# A helical minibinder against a NIPSNAP domain

The target was a NIPSNAP domain-containing protein from Alphaproteobacteria, possibly a single domain of it.

Target sequence: MIIDHRTYYTKAARTGDFLSLWERMALPYQMKYLEDFIGMFTCDVGDLSQIVHLWRYENQGERERRRTEMYQDPGWLQYIEELKASELLVKMENKILKPVSFSPMQ

Starting binder, 91 residues: SDFSEEQMRQALREAKPYLDRRAQRVAESGGERFSLAELRAFRAAGRALRLLRRGAPPAEQVRALREFVRAFERSGSSEEVQEILRRARAA

Modelled complex:
């Protein structure tokens, strides 16, 4: 299995606005298409603009297939247009993680 | 719980297409949200399906099926959830 560790960075004091937009317009399509929503988190110490969300997949092929299907949905495209118009995000990044042998999550 | 392993497998088989339709309805609504209980049911169903598909050890499969049934029961004020569970009990 793999973890898609996604970090979004908002403009200062705009994390709540992004979370509201994301829950309303993005989460339903992610639940429709993606595999396993582990959770979404704000940063309490350090860079307060950060929002982290984690997704589990069986493998990279499943991640790619599922995300490709989601990207083609007109409702996802509407979310993307609203996200762009909002200018809430300044940066996005991800890491693809694999568990080590002693990780309880395998 | 009062579900046998085969009844839990039946519930999971019916729950998968229901959860897909539920996600679609929320996506299309423009304003409806998932409850936390629903999100937990999505996760539990996905885990159970994955372990069954991979042929995980039988004890692990049974634990995942039980977790799914509990999460699905807790998610469901809807008539569809209750009907799926009722049919599984009768299986």
């Amino acid at each position: 299995m793999i973890i898609d560790h996604r970090t979004y960075y908002t403009k200062a004091a705009r994390t709540g606005d992004f979370l509201s937009l994301w829950e309303r317009m993005a989460l339903p399509y992610q639940m429709k298409y993606l595999e396993d929503f582990i959770g979404m988190f704000t940063c309490d110490v350090g860079d307060l603009s950060q929002i982290v969300h984690l997704w589990r997949y069986e493998n990279q092929g499943e991640r790619e297939r599922r995300r490709t299907e989601m990207y083609q949905d007109p409702g996802w495209l509407q979310y993307i247009e609203e996200l762009k118009a909002s200018e809430l995000l300044v940066k996005m990044e991800n890491k693809i993680l694999k568990p080590v042998s002693f990780s309880p999550m395998q | 719980s009062d579900f046998s392993e085969e009844q839990m497998r039946q519930a999971l088989r019916e729950a998968k297409p229901y959860l897909d339709r539920r996600a679609q309805r929320v996506a299309e609504s423009g304003g409806e949200r998932f409850s936390l209980a629903e999100l937990r049911a999505f996760r539990a169903a996905g885990r159970a399906l994955r372990l069954l598909r991979r042929g995980a050890p039988p004890a692990e499969q049974v634990r995942a099926l039980r977790e799914f049934v509990r999460a699905f029961e807790r998610s469901g004020s809807s008539e569809e959830v209750q009907e799926i569970l009722r049919r599984a009990r009768a299986a």

The site on the target combined a helix, carrying Glu23, Leu27, Pro28, Met31 and Lys32, with the loop and strand that followed it, from Glu35 to Ile38. The binder met the helix with its own first helix, a connecting loop and the start of its second helix. Further along, that second helix presented arginines to the target's Asp36, Arg56 and Glu58.

All structures and effects on binding described here were computed, and none was measured. Each variant was made from, and compared with, the best design so far, called the template. Mutations always refer to the binder.

## The second helix against Met31 and the strand

The first variant combined Gly46→Asn with Ala91→Gln and was predicted to bind better. Gly46, in the second helix, had made no steady contact, whereas asparagine reached the backbone of target Met31 and formed a hydrogen bond. Gln91, at the binder's C-terminus, stayed clear of the target, as the alanine had. The new bond was the likelier source of the gain, although the mutations were not separated and the pose also shifted, bringing binder Leu39 against target Leu27. Both entered the template.

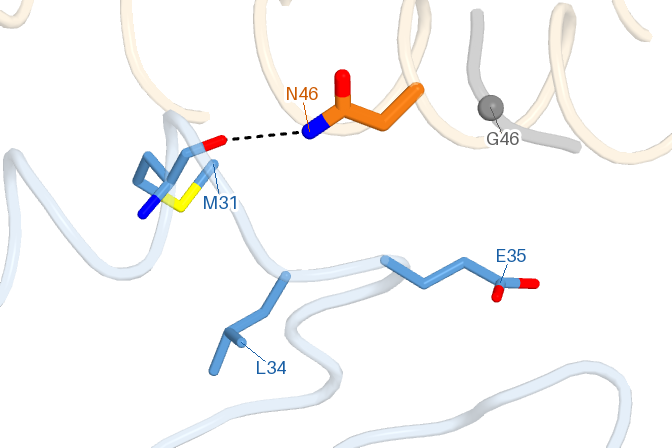
Gly46→Asn beside target Met31, Leu34 and Glu35, with the old side chain in gray, the new one in orange and target residues in blue. Dashes in these pictures mark polar contacts in a single prediction; a bond that most other predictions lack is treated as absent in the text.

Arg43→Trp with Arg53→Trp, both in the second helix, was predicted to impair binding severely. Arg43 had formed a salt bridge with target Asp36 and a hydrogen bond to the backbone of target Phe37. Tryptophan made neither, lying instead against the target's Met31, Asp36, Phe37 and Trp55. Trp53 found no steady partner, though it removed a positive charge from near target Arg65 and Arg66. A bulky ring may have been a poor substitute for a backbone hydrogen bond at 43, but either mutation could have contributed.

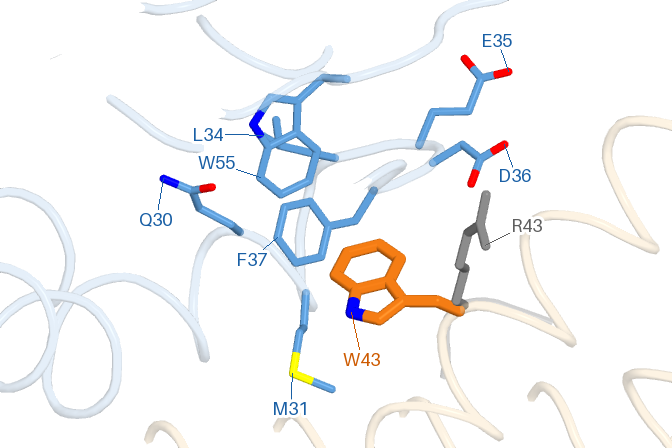
Arg43→Trp among target Met31, Asp36, Phe37 and Trp55.

Leu39→Met with Phe42→Leu, near the start of the same helix, was predicted to bind far worse. Met39 kept the leucine's contacts with target Leu27 and Met31 and also reached target Phe37, while Leu42 still touched target Met31. The contacts alone did not account for so large a drop.

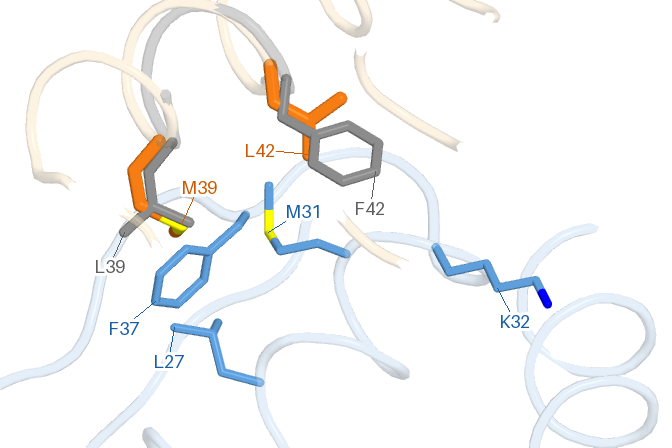
Leu39→Met and Phe42→Leu with target Leu27, Met31, Lys32 and Phe37.

Phe42→Leu on its own was also predicted to impair binding greatly, so it could account for the preceding result without Met39. Leu42 remained against target Met31, but binder Leu39 lost its contact with that residue. Methionine packs well against aromatic faces, and the ring probably offered a fit that leucine could not reproduce, perhaps helping to position Leu39 too.

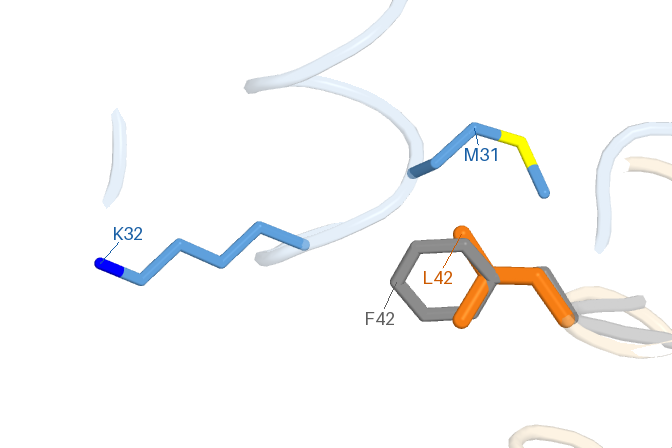
Phe42→Leu next to target Met31 and Lys32.

## Around the target helix and the loop beyond it

Predicted binding was worse with Ala23→Met and Asn46→His. In the first helix, Ala23 had rested on target Pro28, and the longer methionine lay against target Met31 and Lys32 instead. His46 gave up the hydrogen bond to the backbone of target Met31, bonding to target Glu35 and touching Asp36. Both larger side chains found new partners without any net benefit, and their separate effects were unknown.

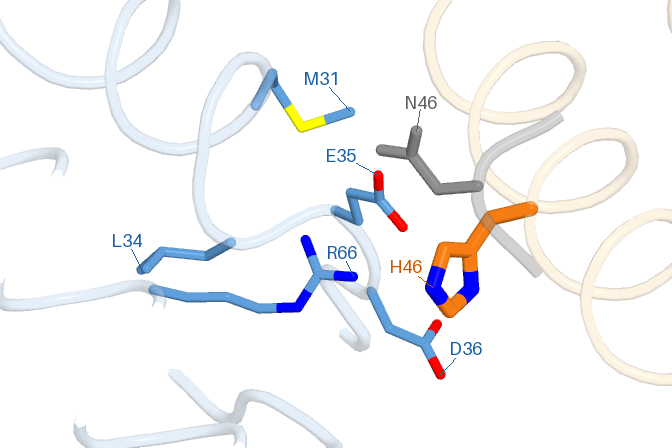
Asn46→His near target Met31, Glu35 and Asp36.

The variant carrying Phe34→Trp and Phe42→Val was predicted to bind much worse. Trp34, in the binder's loop, kept the phenylalanine's contacts with target Leu27 and Pro28, and Val42 still met target Met31. Around them, binder Leu39 again came away from target Met31, and binder Arg43 no longer lay against target Phe37. This resembled Phe42→Leu closely enough to suggest that losing the ring at 42 mattered, leaving the effect of Trp34 unresolved.

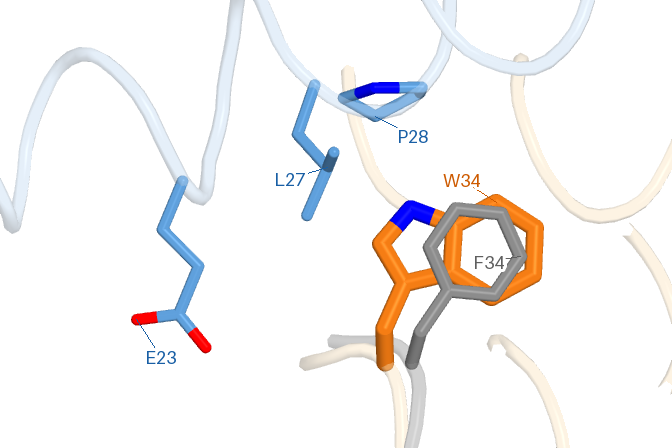
Phe34→Trp with target Glu23, Leu27 and Pro28.

Phe42→Ala together with Asn46→Lys was predicted to impair binding. Alanine scarcely reached target Met31, although binder Ala23 and Phe34 now touched it. Lys46 hydrogen-bonded to the backbone of target Glu35 instead of Met31, and lay along the acidic Glu35 and Asp36. The penalty was milder than for Leu42 alone, so side-chain size at 42 was not the whole story. The neighbors or the lysine may have partly compensated.

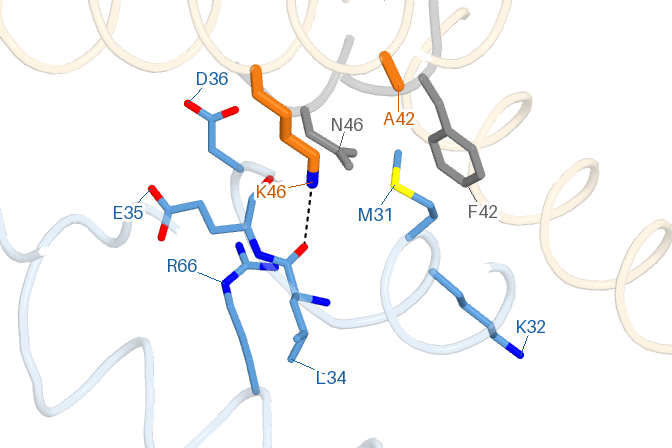
Asn46→Lys and Phe42→Ala with target Met31, Lys32, Glu35 and Asp36.

The single mutation Arg33→Tyr, in the binder's loop, was predicted to bind worse. Arginine had both lain against target Glu23 and formed a salt bridge with it. Tyrosine kept the contact and added one with target Arg24, but carried no charge. At this end of the site, the ion pair appeared to be worth more than the added aromatic contact.

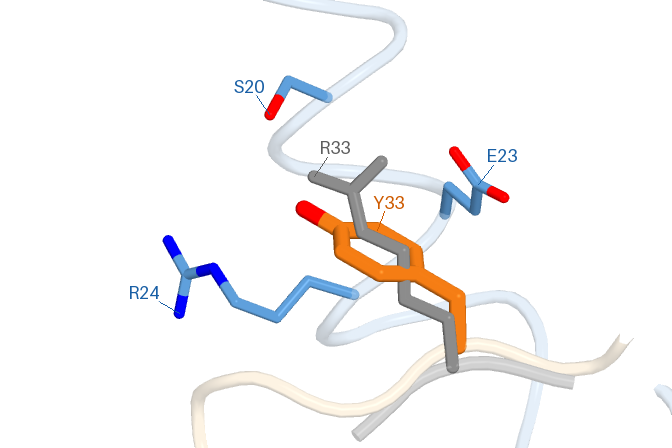
Arg33→Tyr facing target Ser20, Glu23 and Arg24.

Pairing Asp20→Tyr with Arg43→Lys was predicted to impair binding sharply. Tyr20, in the first helix, touched target Lys32 as the aspartate had, but without a complementary charge. Lys43 preserved the salt bridge to target Asp36 and the hydrogen bond to the backbone of target Phe37, though it no longer rested against that residue. These modest changes did not clearly explain the loss, but keeping the polar contacts at 43 was evidently no guarantee of a good result.

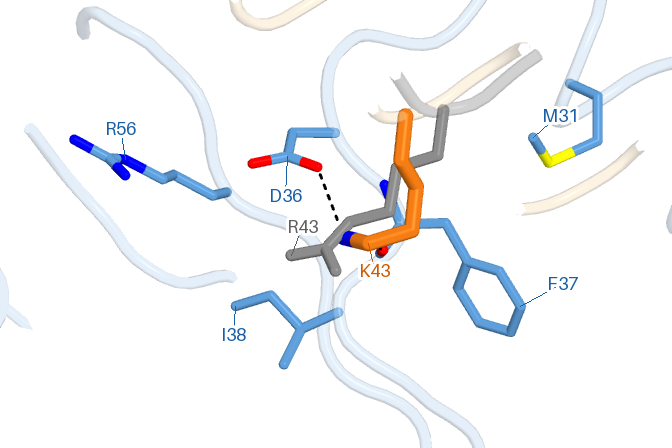
Arg43→Lys with target Asp36, Phe37, Ile38 and Arg56.

Phe34→Val with Leu39→Phe was predicted to bind far worse, and the binder could not be placed on the target with confidence. In the template, Phe34 had covered target Leu27 and Pro28, and Leu39 had bridged target Leu27 and Met31. Shrinking one while enlarging the other may have spoiled the fit to this hydrophobic patch, but there were no reliable new contacts to confirm it.

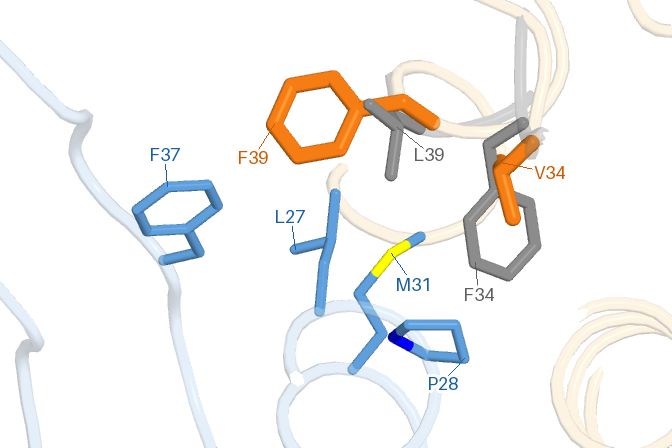
Leu39→Phe and Phe34→Val with target Leu27, Pro28, Met31 and Phe37.

## The first helix and the polar face of the second

Ala27→Gly was predicted to improve binding. The alanine, in the first helix, had sat against target Pro28 and Tyr29, which glycine only grazed. Meanwhile, binder Phe34 gained contact with target Met31, Ala23 moved from target Pro28 to Lys32, and Asn46 switched its hydrogen bond to the backbone of target Glu35. Glycine usually costs helix stability, but removing the methyl group may have let the binder settle more favorably here. Gly27 was carried forward.

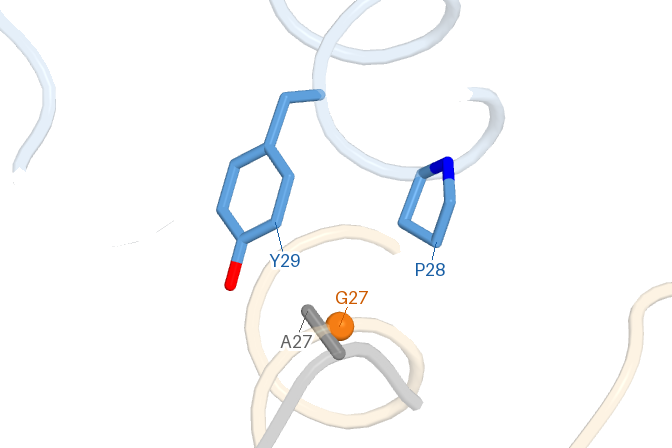
Ala27→Gly opposite target Pro28 and Tyr29.

The variant with Arg43→Gln and Glu67→Arg was predicted to bind better. Gln43 kept the hydrogen bond to the backbone of target Phe37 and gave up the salt bridge to target Asp36, which binder Arg47 took over. It also removed a positive charge from beside target Arg56, and binder Arg50 gained a hydrogen bond to the backbone of target Gln106. Position 67, in the third helix, made no steady contact before or after. A neutral amide plausibly suited this mixed-charge surface, although an indirect contribution from Arg67 could not be excluded. Both mutations joined the template.

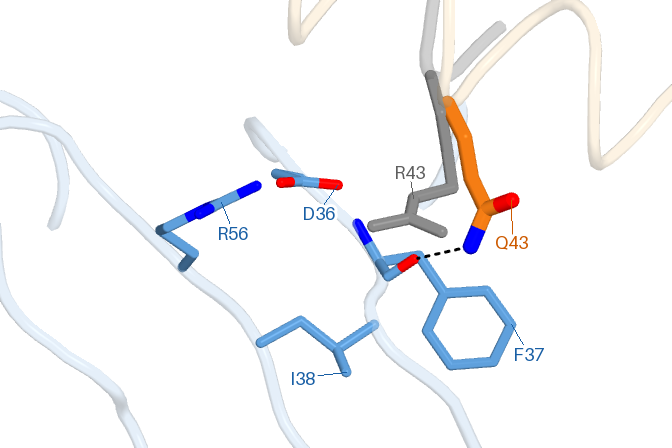
Arg43→Gln with target Asp36, Phe37, Ile38 and Arg56.

Gly30→Asp with Arg54→Asp was predicted to impair binding. Gly30 had only brushed target Arg24, and Asp30 made no steady contact. Arg54, in the second helix, had formed a salt bridge with target Glu58 and a hydrogen bond to the backbone of target Gln106, and aspartate lost both. A short acidic side chain was probably ill suited to reaching toward a glutamate, though Asp30 may have shared the cost.

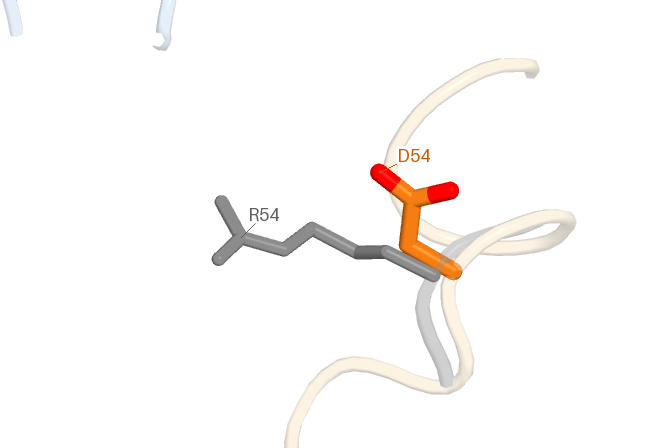
Arg54→Asp, with the old binder laid onto the new pose and no target residue close enough to be drawn.

With Ala23→Asp alone, predicted binding was far worse, and the modelled complex became too uncertain to interpret. Ala23 had sat against target Lys32, so an acid might have seemed a natural partner. Across the models, however, this position also met target Pro28 or Met31. A carboxylate pressed into such close, largely nonpolar surroundings would probably have shed water without adequate compensation.

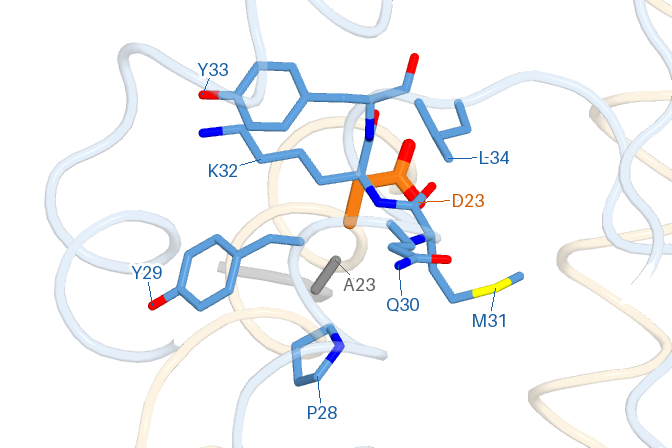
Ala23→Asp, with the variant laid onto the template's pose, near target Pro28, Met31 and Lys32.

## The two ends of the site

Val26→Ala combined with Arg33→Tyr was predicted to bind worse. Ala26, in the first helix, still touched target Pro28. Tyr33 again exchanged the salt bridge to target Glu23 for uncharged contact with Glu23 and Arg24. Since Tyr33 alone had been unfavorable in an earlier template, it was the likelier cause, and the effect of trimming Val26 remained unclear.

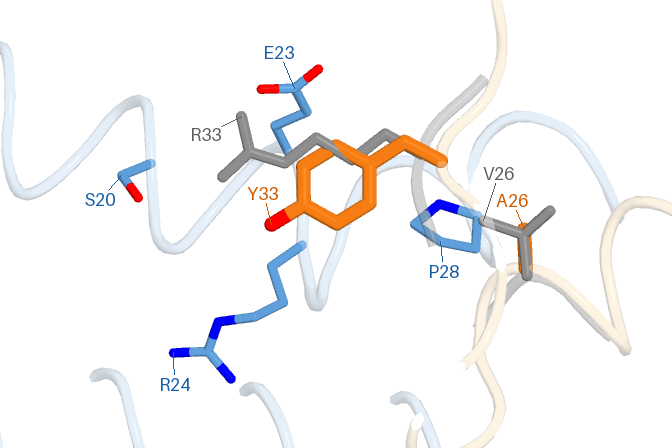
Arg33→Tyr and Val26→Ala with target Ser20, Glu23, Arg24 and Pro28.

Gly30→Tyr with Arg54→Tyr left predicted binding about the same. Tyr30, like glycine, hardly met target Arg24. Tyr54 lost the salt bridge to target Glu58 and the hydrogen bond to the backbone of target Gln106, but stayed against Glu58 and hydrogen-bonded to target Glu62. Unlike aspartate, a long side chain with a hydrogen-bond donor seemed able to stand in for arginine. The template was kept.

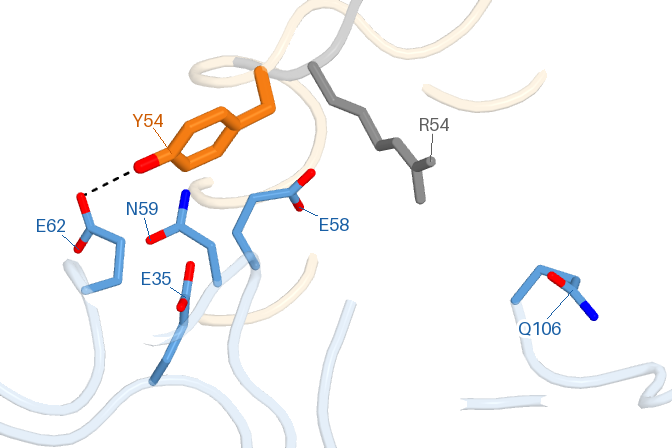
Arg54→Tyr with target Glu35, Glu58, Glu62 and Gln106.

## The resulting interface

The best design carried Ala27→Gly, Arg43→Gln, Gly46→Asn, Glu67→Arg and Ala91→Gln. It was predicted to bind far better than the starting binder, and its interface was modelled with confidence.

Final binder: SDFSEEQMRQALREAKPYLDRRAQRVGESGGERFSLAELRAFQAANRALRLLRRGAPPAEQVRALRRFVRAFERSGSSEEVQEILRRARAQ

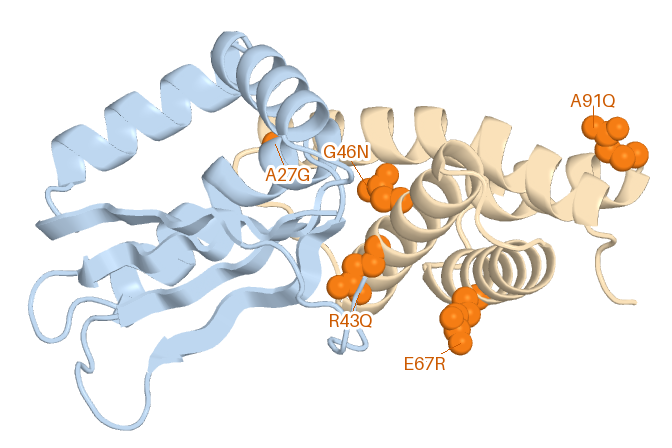
The whole final complex, with the target in pale blue, the binder in pale orange and side chains that differ from the start as orange spheres.

The predictions favored a closely fitted hydrophobic cover for the target's Leu27, Pro28 and Met31, supplied by binder Phe34, Leu39 and Phe42. The evidence was most direct for the aromatic ring at 42, since 34 and 39 were changed only in combinations. Where the first helix crossed the target, small residues did best: alanine at 23 and glycine at 27.

Along the target's loop and strand, the best design used neutral amides, Asn46 and Gln43, to hydrogen-bond to the backbone of Glu35 and Phe37, though each arrived with a second mutation. Around these, binder arginines paired with target acids: Arg33 with Glu23, Arg47 with Asp36, Arg53 with Glu35, and Arg50 and Arg54 with Glu58. The charge at 33 appeared valuable, while tyrosine seemed tolerable at 54.

The predictions argued most clearly against an acid at 23, leucine at 42 and tyrosine at 33. Paired mutations also cautioned against tryptophan or lysine at 43, aspartate at 54, and reshuffling side-chain sizes over the hydrophobic patch.